# Changing one binder a little at a time: the Rrf2 family transcriptional regulator from Planctomycetaceae bacterium

The target is an Rrf2 family transcriptional regulator from Planctomycetaceae bacterium, possibly one domain of it.

Target sequence: MISQTTEYALRAVVFLANRPDESCTTVVIAEGTQVPTGYLAKVMHSLARAGIVHSQRGPHGGFHLQADPKDLTALDVTEVMEPVQRFGKCPLGIEHHTPGLCPLHRVLDDIGAIMEETLGKTTIADLLKGDGGRIPLCKVAADNDIHQITD

Starting binder sequence: SSDDEEDEEKLIKMLKELIKTIRKLLDIRKKARSDDDDDDDDVEEAFEDFVKEYQKIAEELEKFDEELKKEFIQLMKFFFAFLFI

Modelled complex:
Amino acid sequence: MISQTTEYALRAVVFLANRPDESCTTVVIAEGTQVPTGYLAKVMHSLARAGIVHSQRGPHGGFHLQADPKDLTALDVTEVMEPVQRFGKCPLGIEHHTPGLCPLHRVLDDIGAIMEETLGKTTIADLLKGDGGRIPLCKVAADNDIHQITD
Amino acid sequence: SSDDEEDEEKLIKMLKELIKTIRKLLDIRKKARSDDDDDDDDVEEAFEDFVKEYQKIAEELEKFDEELKKEFIQLMKFFFAFLFI
């Protein structure tokens, strides 16, 4: 089962990247990203274990982005939470060792490859450079069919 | 059966068209993000085309086993997550 874990992680990282001089509590991040607070705590600790954010304990504690946004890719964040699904890779790294991969799974794997490539070529700094082309959340909420299909 | 082979071929064609639509949407969005004075209407139109194709594929997937549908939806969640950022 896949949750919205990757989306929440990307929102949190972008939020922190916009605030490089701050150490933000989970509550502040949750308010800024509209991620449920309980779920966000798990996301932030996974990112901290991966070295993407720094977690500071104590009464003045919180999270700040540790990785440089120019060097951190969306794929780096995604892989901490959940790898992009691929169908044809052998555990031993032998690319042609995919017996039984049917034509449908071949095409699905092509989609996975596009997503992996796109995420790997997109830095967090690229996501900060403007709001142009962003799909508004209100348009998604009004289009209930996307949510039904993704269940 | 021969109906299963027809359904599979149709779905493969639809998925290949979706790949083209995905690449077009990603390109248009990348340009729109880079250039303040352009193409938000183009992004919205490309997104609507993508959603339409995605929904048709989801409907067609009802003819196939539930695991294939879950695999497709799983892949597309990453794409949607990226589009919202």

Nothing here was measured in a laboratory: the structures and the effects on binding are all computational predictions.

## 1. F47Q and E71H

Problem: F47 sits on the binder's helix 2 and E71 on its helix 3. Is binding better after F47Q and E71H, or not?

Solution: Not. It's predicted to be worse, so the starting design remains the current lead, as it does whenever a variant fails to improve on it. In the lead, F47 lies against the target's I135 and K139, while E71 touches F87 and hydrogen-bonds to H105. Q47 makes only loose contacts between I135 and V140. H71 reaches M1, F87 and L108 but loses the bond to H105. Glutamine has no aromatic ring to offer this largely nonpolar patch, which may be part of the cost; the two mutations cannot be separated.

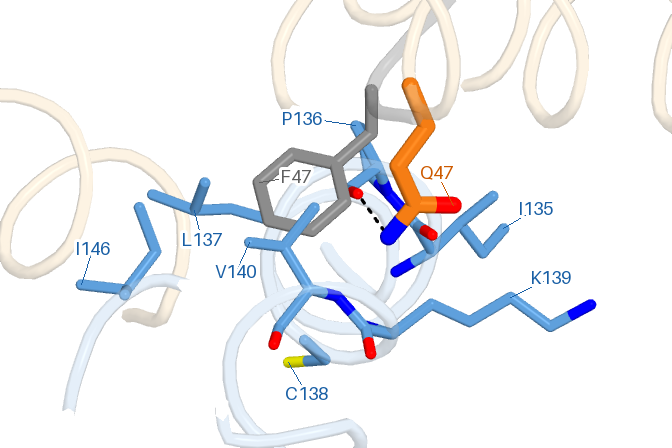
Binder mutation F47Q, with the old side chain in gray, the new one in orange and target residues I135, P136, L137, C138, K139, V140 and I146 in blue. In every panel, a dashed line is a polar contact in that particular model; some don't hold up in repeat predictions, and the text doesn't count them.

## 2. R33I and I85Q

Problem: R33 is near the end of the binder's helix 1, and I85 is its last residue. Could you be kind and say whether after R33I and I85Q the binder attaches to the target better than before?

Solution: No, it is predicted to attach less well. R33's side chain hydrogen-bonds to the backbone of the target's L127 and G130, though it also sits near R134, a like charge. I33 gives up those bonds and rests on K129 and G130. At the chain end, I85 touches L10, R11 and L127, and its backbone bonds to R134. Q85 keeps L10 and bonds through its side chain to the backbone of R11, but loses L127 and the R134 bond. Losing that last bond probably hurts, though R33I may contribute too.

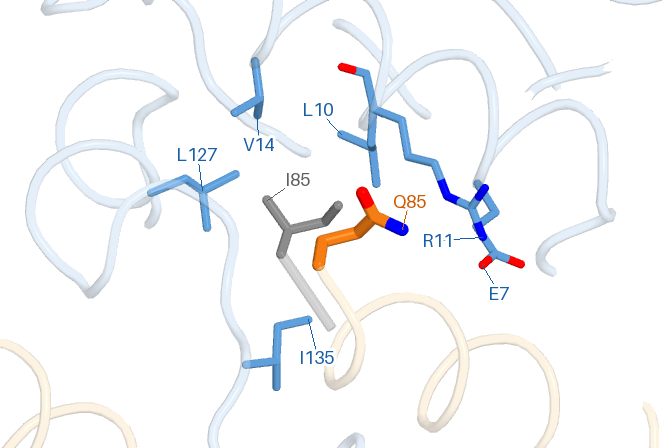
Binder mutation I85Q beside target residues E7, L10, R11, V14, L127 and I135.

## 3. L11M and F80R

Problem: L11 is on the binder's helix 1 and F80 on helix 3. What happens to binding of the target when the binder carries L11M and F80R?

Solution: Binding probably stays level. M11 keeps L11's contact with the target's L104. The larger change is at position 80, where F80 leans on I146 and T150. R80 turns to Q4 and E7 instead, forming a salt bridge with E7 while coming close to the like-charged R11. The binder also shifts on the target, and F72 loses L108. Attraction to E7 may be offset by repulsion from R11 and the loss of nonpolar contact.

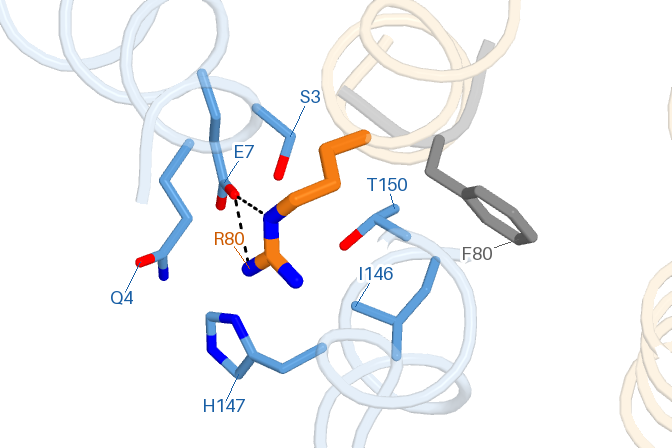
Binder mutation F80R beside target residues S3, Q4, E7, I146, H147 and T150.

## 4. E8L and I85L

Problem: E8 is near the start of the binder's helix 1, and I85 is again the chain end. Does the variant with E8L and I85L weaken or strengthen the association of the binder with the target?

Solution: It weakens it, according to the prediction. L8 stays on the target's L104, just as E8 did. L85 still touches L10 and L127, but no longer R11, and its backbone bond to R134 is gone. The binder shifts as well, and E71 loses its hydrogen bond to H105 while Q74 loses its bond to E82. Leucine is as nonpolar as isoleucine, so polarity at position 85 is not the issue; the lost R134 bond, also missing with I85Q, is a likelier factor.

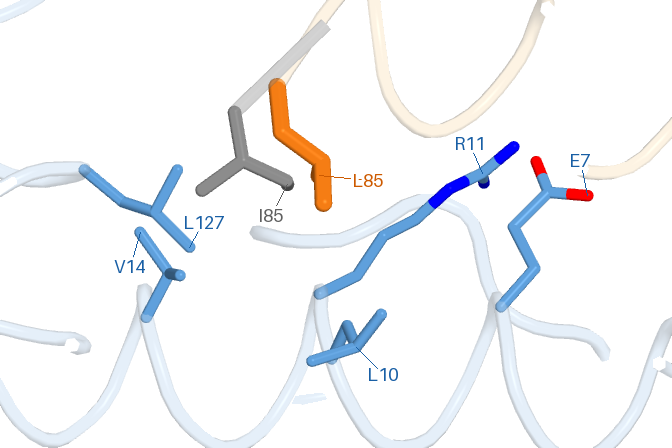
Binder mutation I85L beside target residues E7, L10, R11, V14 and L127.

## 5. I22M and R33F

Problem: Both positions lie on the binder's helix 1, I22 in the middle and R33 toward the end. Should I expect I22M and R33F to leave binding to the target intact, or change it?

Solution: Change it, for the better, the prediction says. F33 gives up R33's side-chain bonds to the backbone of L127 and G130, and settles against the target's T122, D126 and L127. M22 makes only light contact, with I111 and M115, where I22 lightly met I111 and I114. Phenylalanine's large nonpolar ring probably suits L127, a residue that I33 did not reach. The gain still belongs to the pair, since neither mutation is tested alone. Both I22M and R33F are carried forward into the current lead.

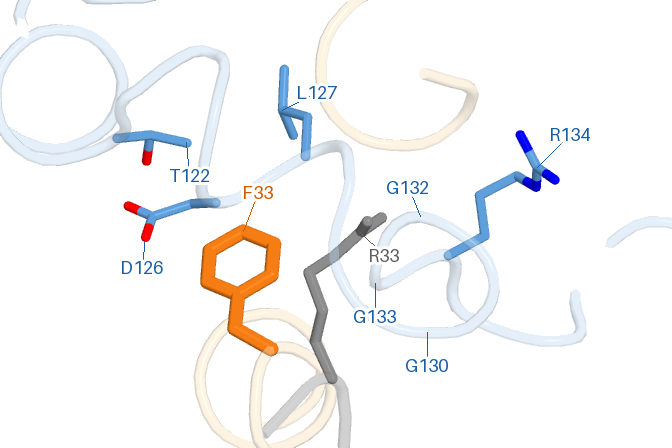
Binder mutation R33F beside target residues T122, D126, L127, G130, G132, G133 and R134.

## 6. L15A and A81I

Problem: L15 is on the binder's helix 1, and A81 is on helix 3. Is binding better after L15A and A81I, or not?

Solution: Not. It's predicted to be worse than the current lead. L15 touches the target's V107 and L108, and A15 keeps only V107. I81 holds on to A81's neighbor E7 and adds T6. Farther away, F33 loses T122, D126 and L127. Alanine is much smaller than leucine and probably leaves the surface near L108 less well covered, but A81I could also be responsible.

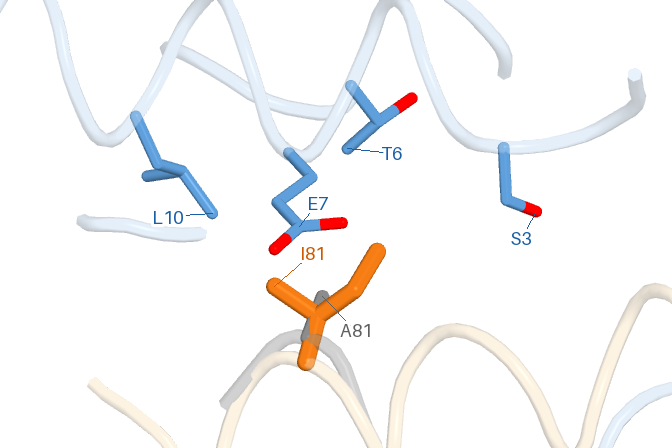
Binder mutation A81I beside target residues S3, T6, E7 and L10.

## 7. R29L and F82L

Problem: R29 is on the binder's helix 1 and F82 near the end of helix 3. Could you be kind and say whether after R29L and F82L the binder attaches to the target better than before?

Solution: No, it is predicted to attach far less well. R29's side chain hydrogen-bonds to the backbone of the target's G132 and rests on I135; L29 has only a contact with L137. F82 covers T118, L119 and T122, and L82 keeps T118 alone. F33 also leaves T122, D126 and L127 for G130. Leucine is smaller than phenylalanine, which may explain the poorer coverage at position 82, but the share of each mutation is unknown.

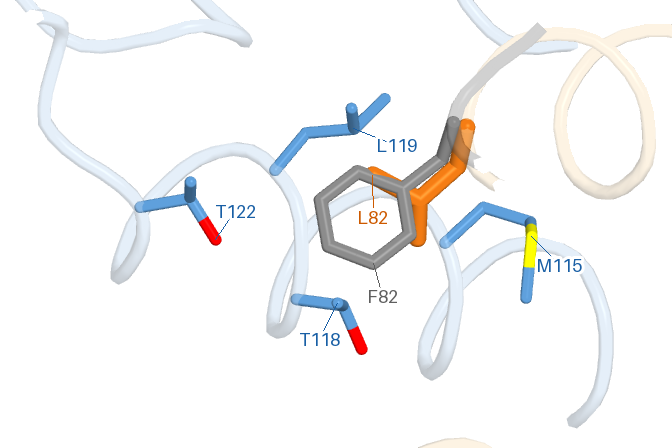
Binder mutation F82L beside target residues M115, T118, L119 and T122.

## 8. L68K and L75I

Problem: Both residues sit on the binder's helix 3. What happens to binding of the target when the binder carries L68K and L75I?

Solution: Binding probably stays level with the current lead. L68 only grazes the target's L104, H105 and L108, and K68 rests on L104. L75 lies against Q85, F87, L108 and I111, and I75 keeps all four. Isoleucine and leucine are similar in size and equally nonpolar, so this swap probably asks little of the site.

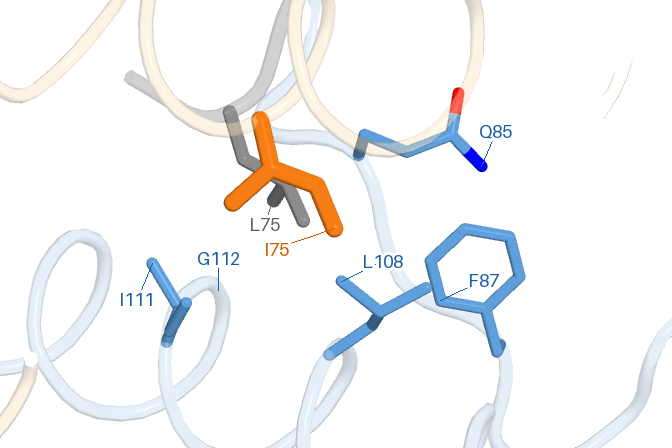
Binder mutation L75I beside target residues Q85, F87, L108, I111 and G112.

## 9. V43L and F80I

Problem: V43 begins the binder's helix 2, and F80 is on helix 3. Does the variant with V43L and F80I weaken or strengthen the association of the binder with the target?

Solution: It weakens it, as predicted. L43 trades the target's I135 for L137 while keeping P136, and I80 keeps F80's contact with I146. The clearer losses are elsewhere: F33 lets go of T122 and L127 and moves to G130, and K77 loses S3. The weaker hold of F33 may be part of the cost, but the contacts don't show which mutation brings it about.

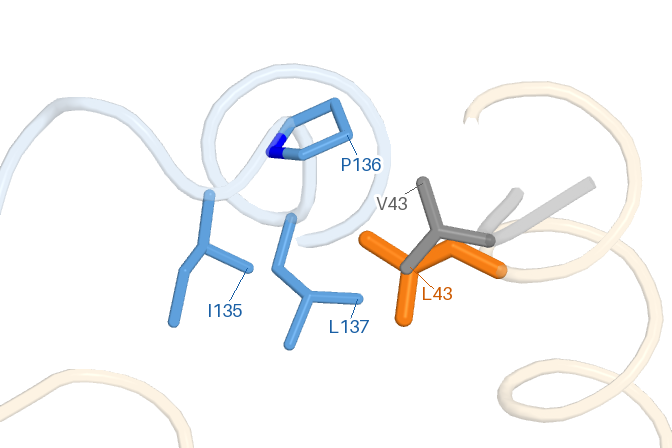
Binder mutation V43L beside target residues I135, P136 and L137.

## 10. R23K and K77R

Problem: R23 is on the binder's helix 1 and K77 on helix 3. Should I expect R23K and K77R to leave binding to the target intact, or change it?

Solution: Leave it intact, by the prediction. K23 rests on the target's I114, as R23 did. R77 stays against S3 and adds a hydrogen bond to it, yet no gain in binding is predicted. Both mutations exchange one long, positively charged side chain for another, which probably explains why so little changes.

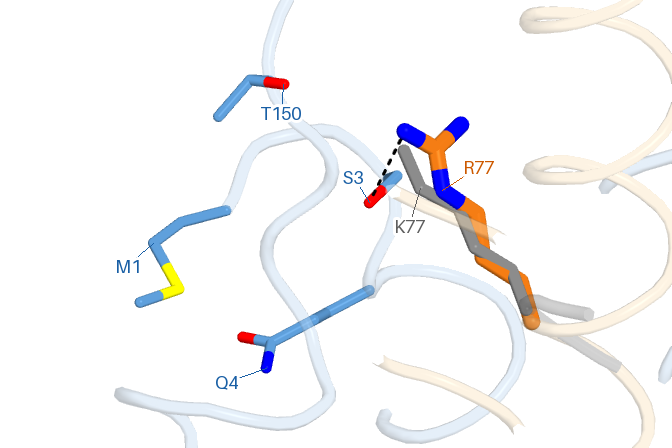
Binder mutation K77R beside target residues M1, S3, Q4 and T150.

## 11. F78L and F84A

Problem: Both phenylalanines are on the binder's helix 3. Is binding better after F78L and F84A, or not?

Solution: Better, yes, by prediction. That is notable, because both side chains shrink. F78 touches the target's T6, T78, E82, P83, V84 and M115; L78 keeps V84 and M115 and adds L119. F84 lies on L137, A141 and I146, whereas A84 has only faint contacts. Elsewhere, M22 and M76 now reach I111, and F33's backbone bonds to K129. Those additions may help, but the contacts don't settle why the pair gains. F78L and F84A join I22M and R33F in the current lead.

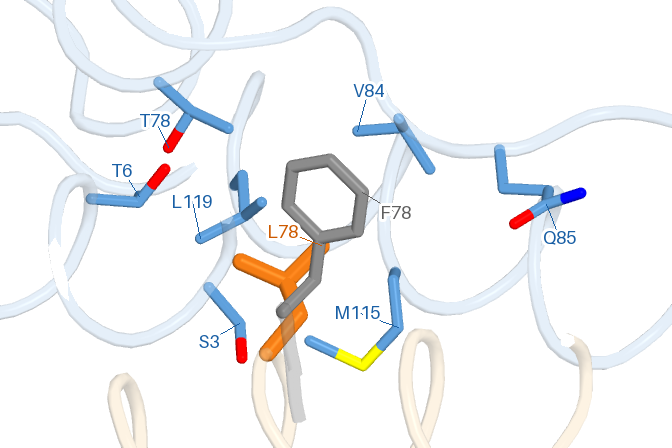
Binder mutation F78L beside target residues S3, T6, T78, V84, Q85, M115 and L119.

## 12. I12K and E71I

Problem: I12 is on the binder's helix 1, and E71 is on helix 3. Could you be kind and say whether after I12K and E71I the binder attaches to the target better than before?

Solution: No, it is predicted to attach less well. I12 sits on the target's P103 and L104; K12 keeps P103 but exchanges L104 for V107. I71 stays on F87 and loses the hydrogen bond that E71 makes to H105. F33 also loses T122 and D126. Isoleucine's side chain cannot hydrogen-bond, so the missing H105 bond is a plausible cost, one that E71H shares. I12K may add to it.

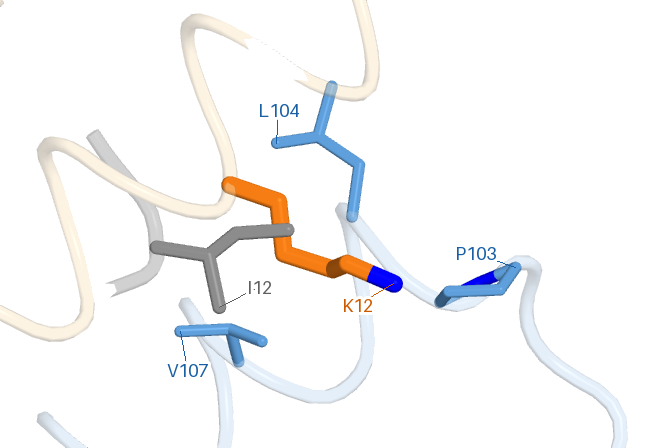
Binder mutation I12K beside target residues P103, L104 and V107.

## 13. L15I and V43F

Problem: L15 is on the binder's helix 1, and V43 is at the start of helix 2. What happens to binding of the target when the binder carries L15I and V43F?

Solution: Binding probably stays level. I15 keeps the target's V107 but loses L108, while F43 keeps I135 and adds R134. R29 loses its contact and side-chain bond at G133, and F33 loses its backbone bond to K129. F72 gains I111 and F80 gains I146. Isoleucine keeps most of leucine's nonpolar bulk, unlike alanine, which may be why position 15 tolerates it here.

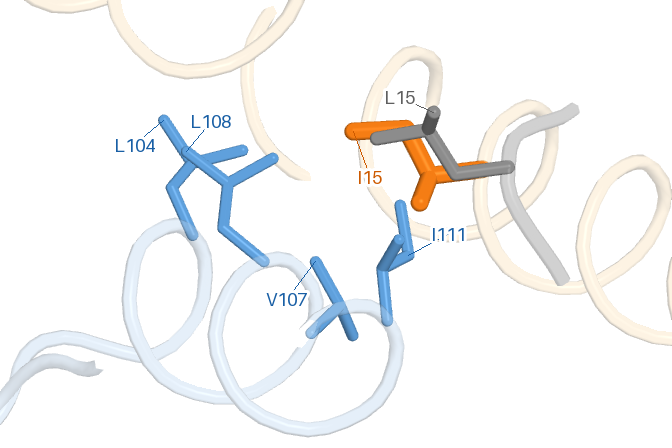
Binder mutation L15I beside target residues L104, V107, L108 and I111.

## 14. L11F and F79W

Problem: L11 is on the binder's helix 1 and F79 on helix 3. Does the variant with L11F and F79W weaken or strengthen the association of the binder with the target?

Solution: It weakens it, and the predicted drop is large. The direct contacts look unchanged: F11 stays on the target's L104, and W79 stays on M115. R29 loses its bond to the backbone of G133 and F33 its backbone bond to K129, but the previous variant loses both without a predicted drop. The contacts therefore don't explain the result. Both new side chains are larger, so crowding is possible.

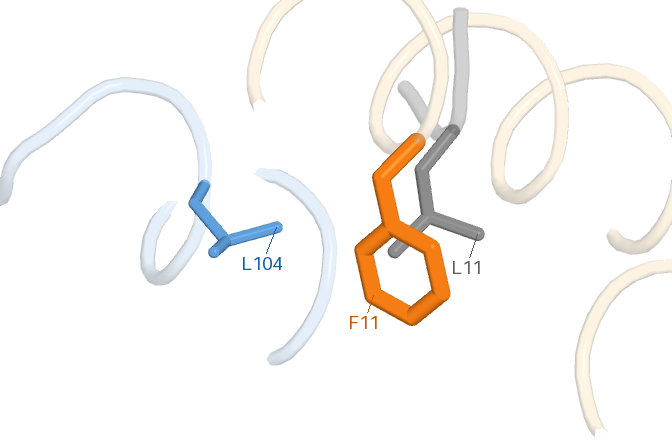
Binder mutation L11F beside target residue L104.

## 15. L15I and E44Q

Problem: L15I returns on helix 1 of the binder, now with E44Q on helix 2. Should I expect L15I and E44Q to leave binding to the target intact, or change it?

Solution: Leave it intact, the prediction suggests. I15 again keeps the target's V107 and loses L108. Neither E44 nor Q44 has a steady contact with the target, so removing that negative charge probably matters little. Around them, M22 loses I111 and V43 loses I135, while F72 gains I111 and F80 gains I146.

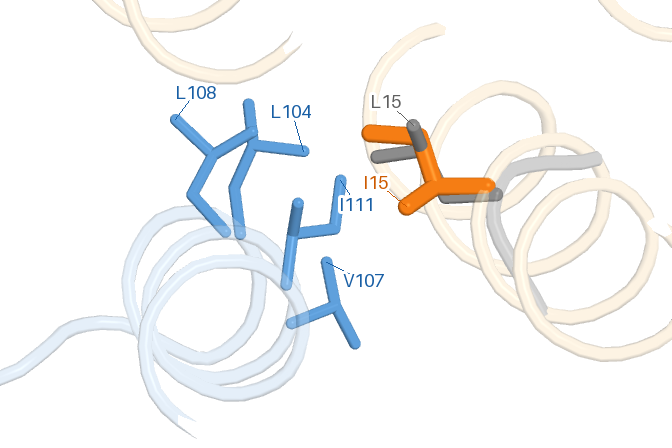
Binder mutation L15I, paired here with E44Q, beside target residues L104, V107, L108 and I111.

## 16. E44Q and F79L

Problem: E44 is on the binder's helix 2 and F79 on helix 3. Is binding better after E44Q and F79L, or not?

Solution: Not better; it is predicted to be unchanged. Position 44 still has no steady contact with the target. L79 keeps F79's contact with M115, and the one notable loss is L83's contact with I135. Leucine is smaller than phenylalanine but still nonpolar, which is probably enough beside M115.

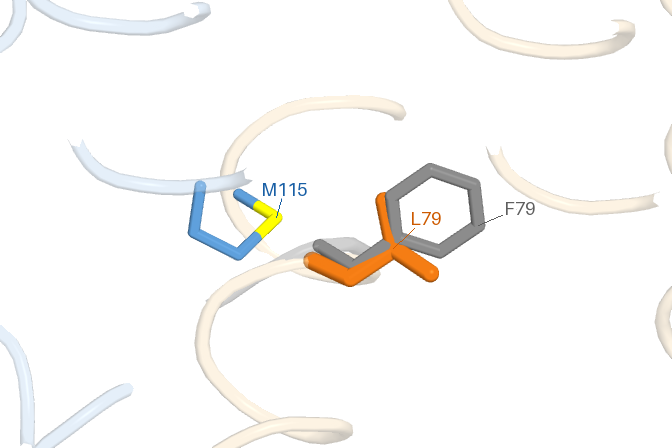
Binder mutation F79L beside target residue M115.

## 17. F47H and F72L

Problem: F47 is on the binder's helix 2 and F72 on helix 3. Could you be kind and say whether after F47H and F72L the binder attaches to the target better than before?

Solution: No, about as before, by prediction. In the current lead F47 touches the target's L137 and V140, and H47 keeps both. L72 likewise keeps F72's contact with L108. F50 gains L137, while L15 loses L108 and Q74 loses its hydrogen bond to E82. Histidine is more polar than phenylalanine but still aromatic, which may help it hold the place where glutamine makes only loose contacts.

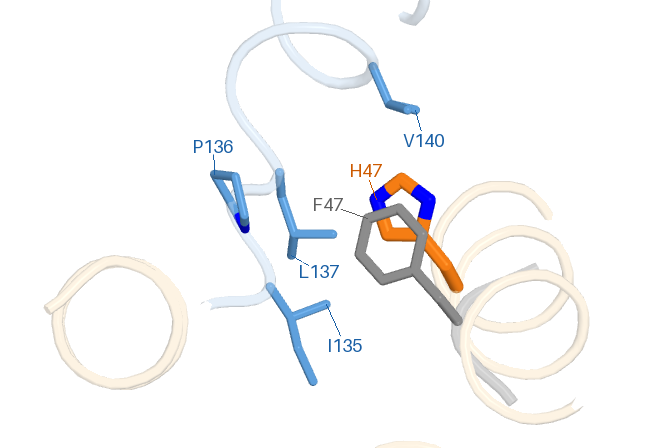
Binder mutation F47H beside target residues I135, P136, L137 and V140.

## 18. L75D and L78I

Problem: Both leucines are on the binder's helix 3. What happens to binding of the target when the binder carries L75D and L78I?

Solution: Binding probably deteriorates, and by a lot. L75 covers the target's Q85, L108 and I111. D75 stays at Q85, where its side chain bonds to the backbone, but abandons L108 and I111. I78 keeps V84 and M115 and loses L119. The binder shifts, and F33 loses T122, D126 and L127. A charged aspartate probably suits nonpolar L108 and I111 badly, whereas I75 kept both; L78I may still share the blame.

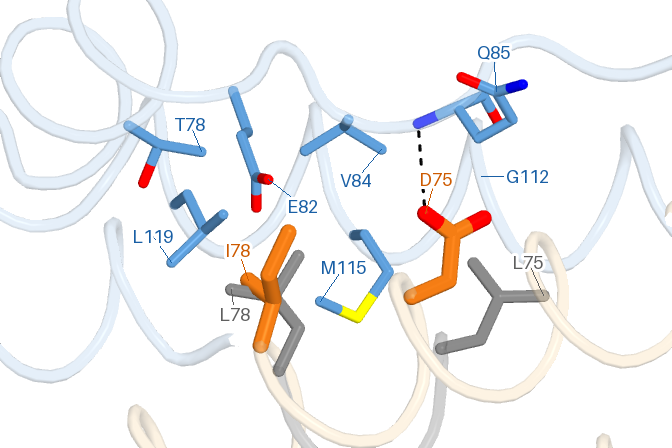
Binder mutations L75D and L78I beside target residues T78, E82, V84, Q85, G112, M115 and L119.

## 19. V51A and Y54K

Problem: Both residues are on the binder's helix 2. Does the variant with V51A and Y54K weaken or strengthen the association of the binder with the target?

Solution: It weakens it, by prediction. V51 has no steady contact with the target, and A51 only brushes N144. Y54 rests on I146, but K54 loses that and finds only a faint contact with Q148. R29 also loses G133, and F33 loses T122. Lysine is charged and has no aromatic ring, so it probably suits I146 less well than tyrosine, though V51A is not ruled out.

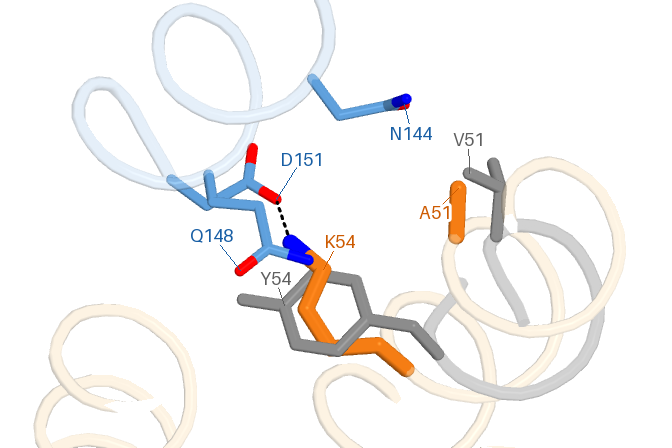
Binder mutations V51A and Y54K beside target residues N144, Q148 and D151, with the old binder laid onto the new pose.

## The final design and what this target wants

The best design overall is the starting binder with I22M, R33F, F78L and F84A. It is predicted to bind far better than the start.

Final binder sequence: SSDDEEDEEKLIKMLKELIKTMRKLLDIRKKAFSDDDDDDDDVEEAFEDFVKEYQKIAEELEKFDEELKKEFIQLMKLFFAFLAI

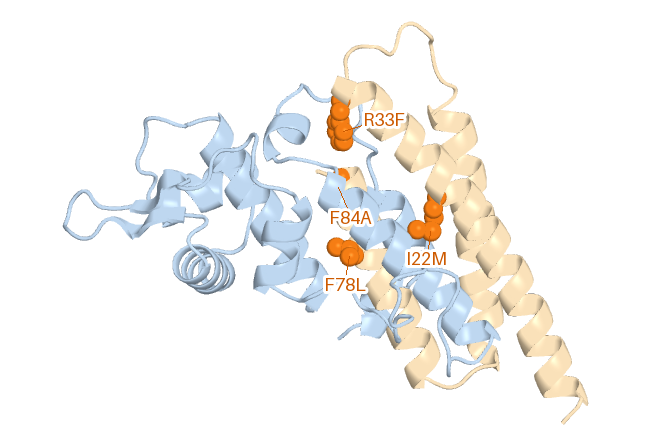
The whole final complex, with the target in pale blue, the binder in pale orange and the side chains that differ from the start as orange spheres.

The predictions favor a mostly nonpolar binder face built from helices 1 and 3, with helix 2 adding a smaller edge. On helix 1, L11, I12 and L15 cover the target's P103, L104, V107 and L108. Position 15 accepts isoleucine, while alanine appears in a weaker pair. Position 11 accepts methionine, but phenylalanine there, together with F79W, goes with a large predicted loss. Position 33 favors phenylalanine near T122, D126 and L127; several weaker variants lose some or all of those contacts.

On helix 3, position 75 needs a nonpolar side chain for L108 and I111: isoleucine is tolerated, and aspartate is best avoided. Leucine at 78 and alanine at 84 belong to a favorable pair, so bigger is not always better. On helix 2, position 47 seems to want an aromatic ring, and tyrosine at 54 looks preferable to lysine.

A few polar contacts also deserve protection. Glutamate at 71 bonds to H105, and both replacements tried there accompany weaker predicted binding. Arginine at 29 can bond to the backbone of G133, and leucine is a risky substitute. Isoleucine at 85 is worth keeping, since both replacements lose its backbone bond to R134. Most of these mutations came in pairs, so each lesson is a well-supported guess to test singly, not a settled rule.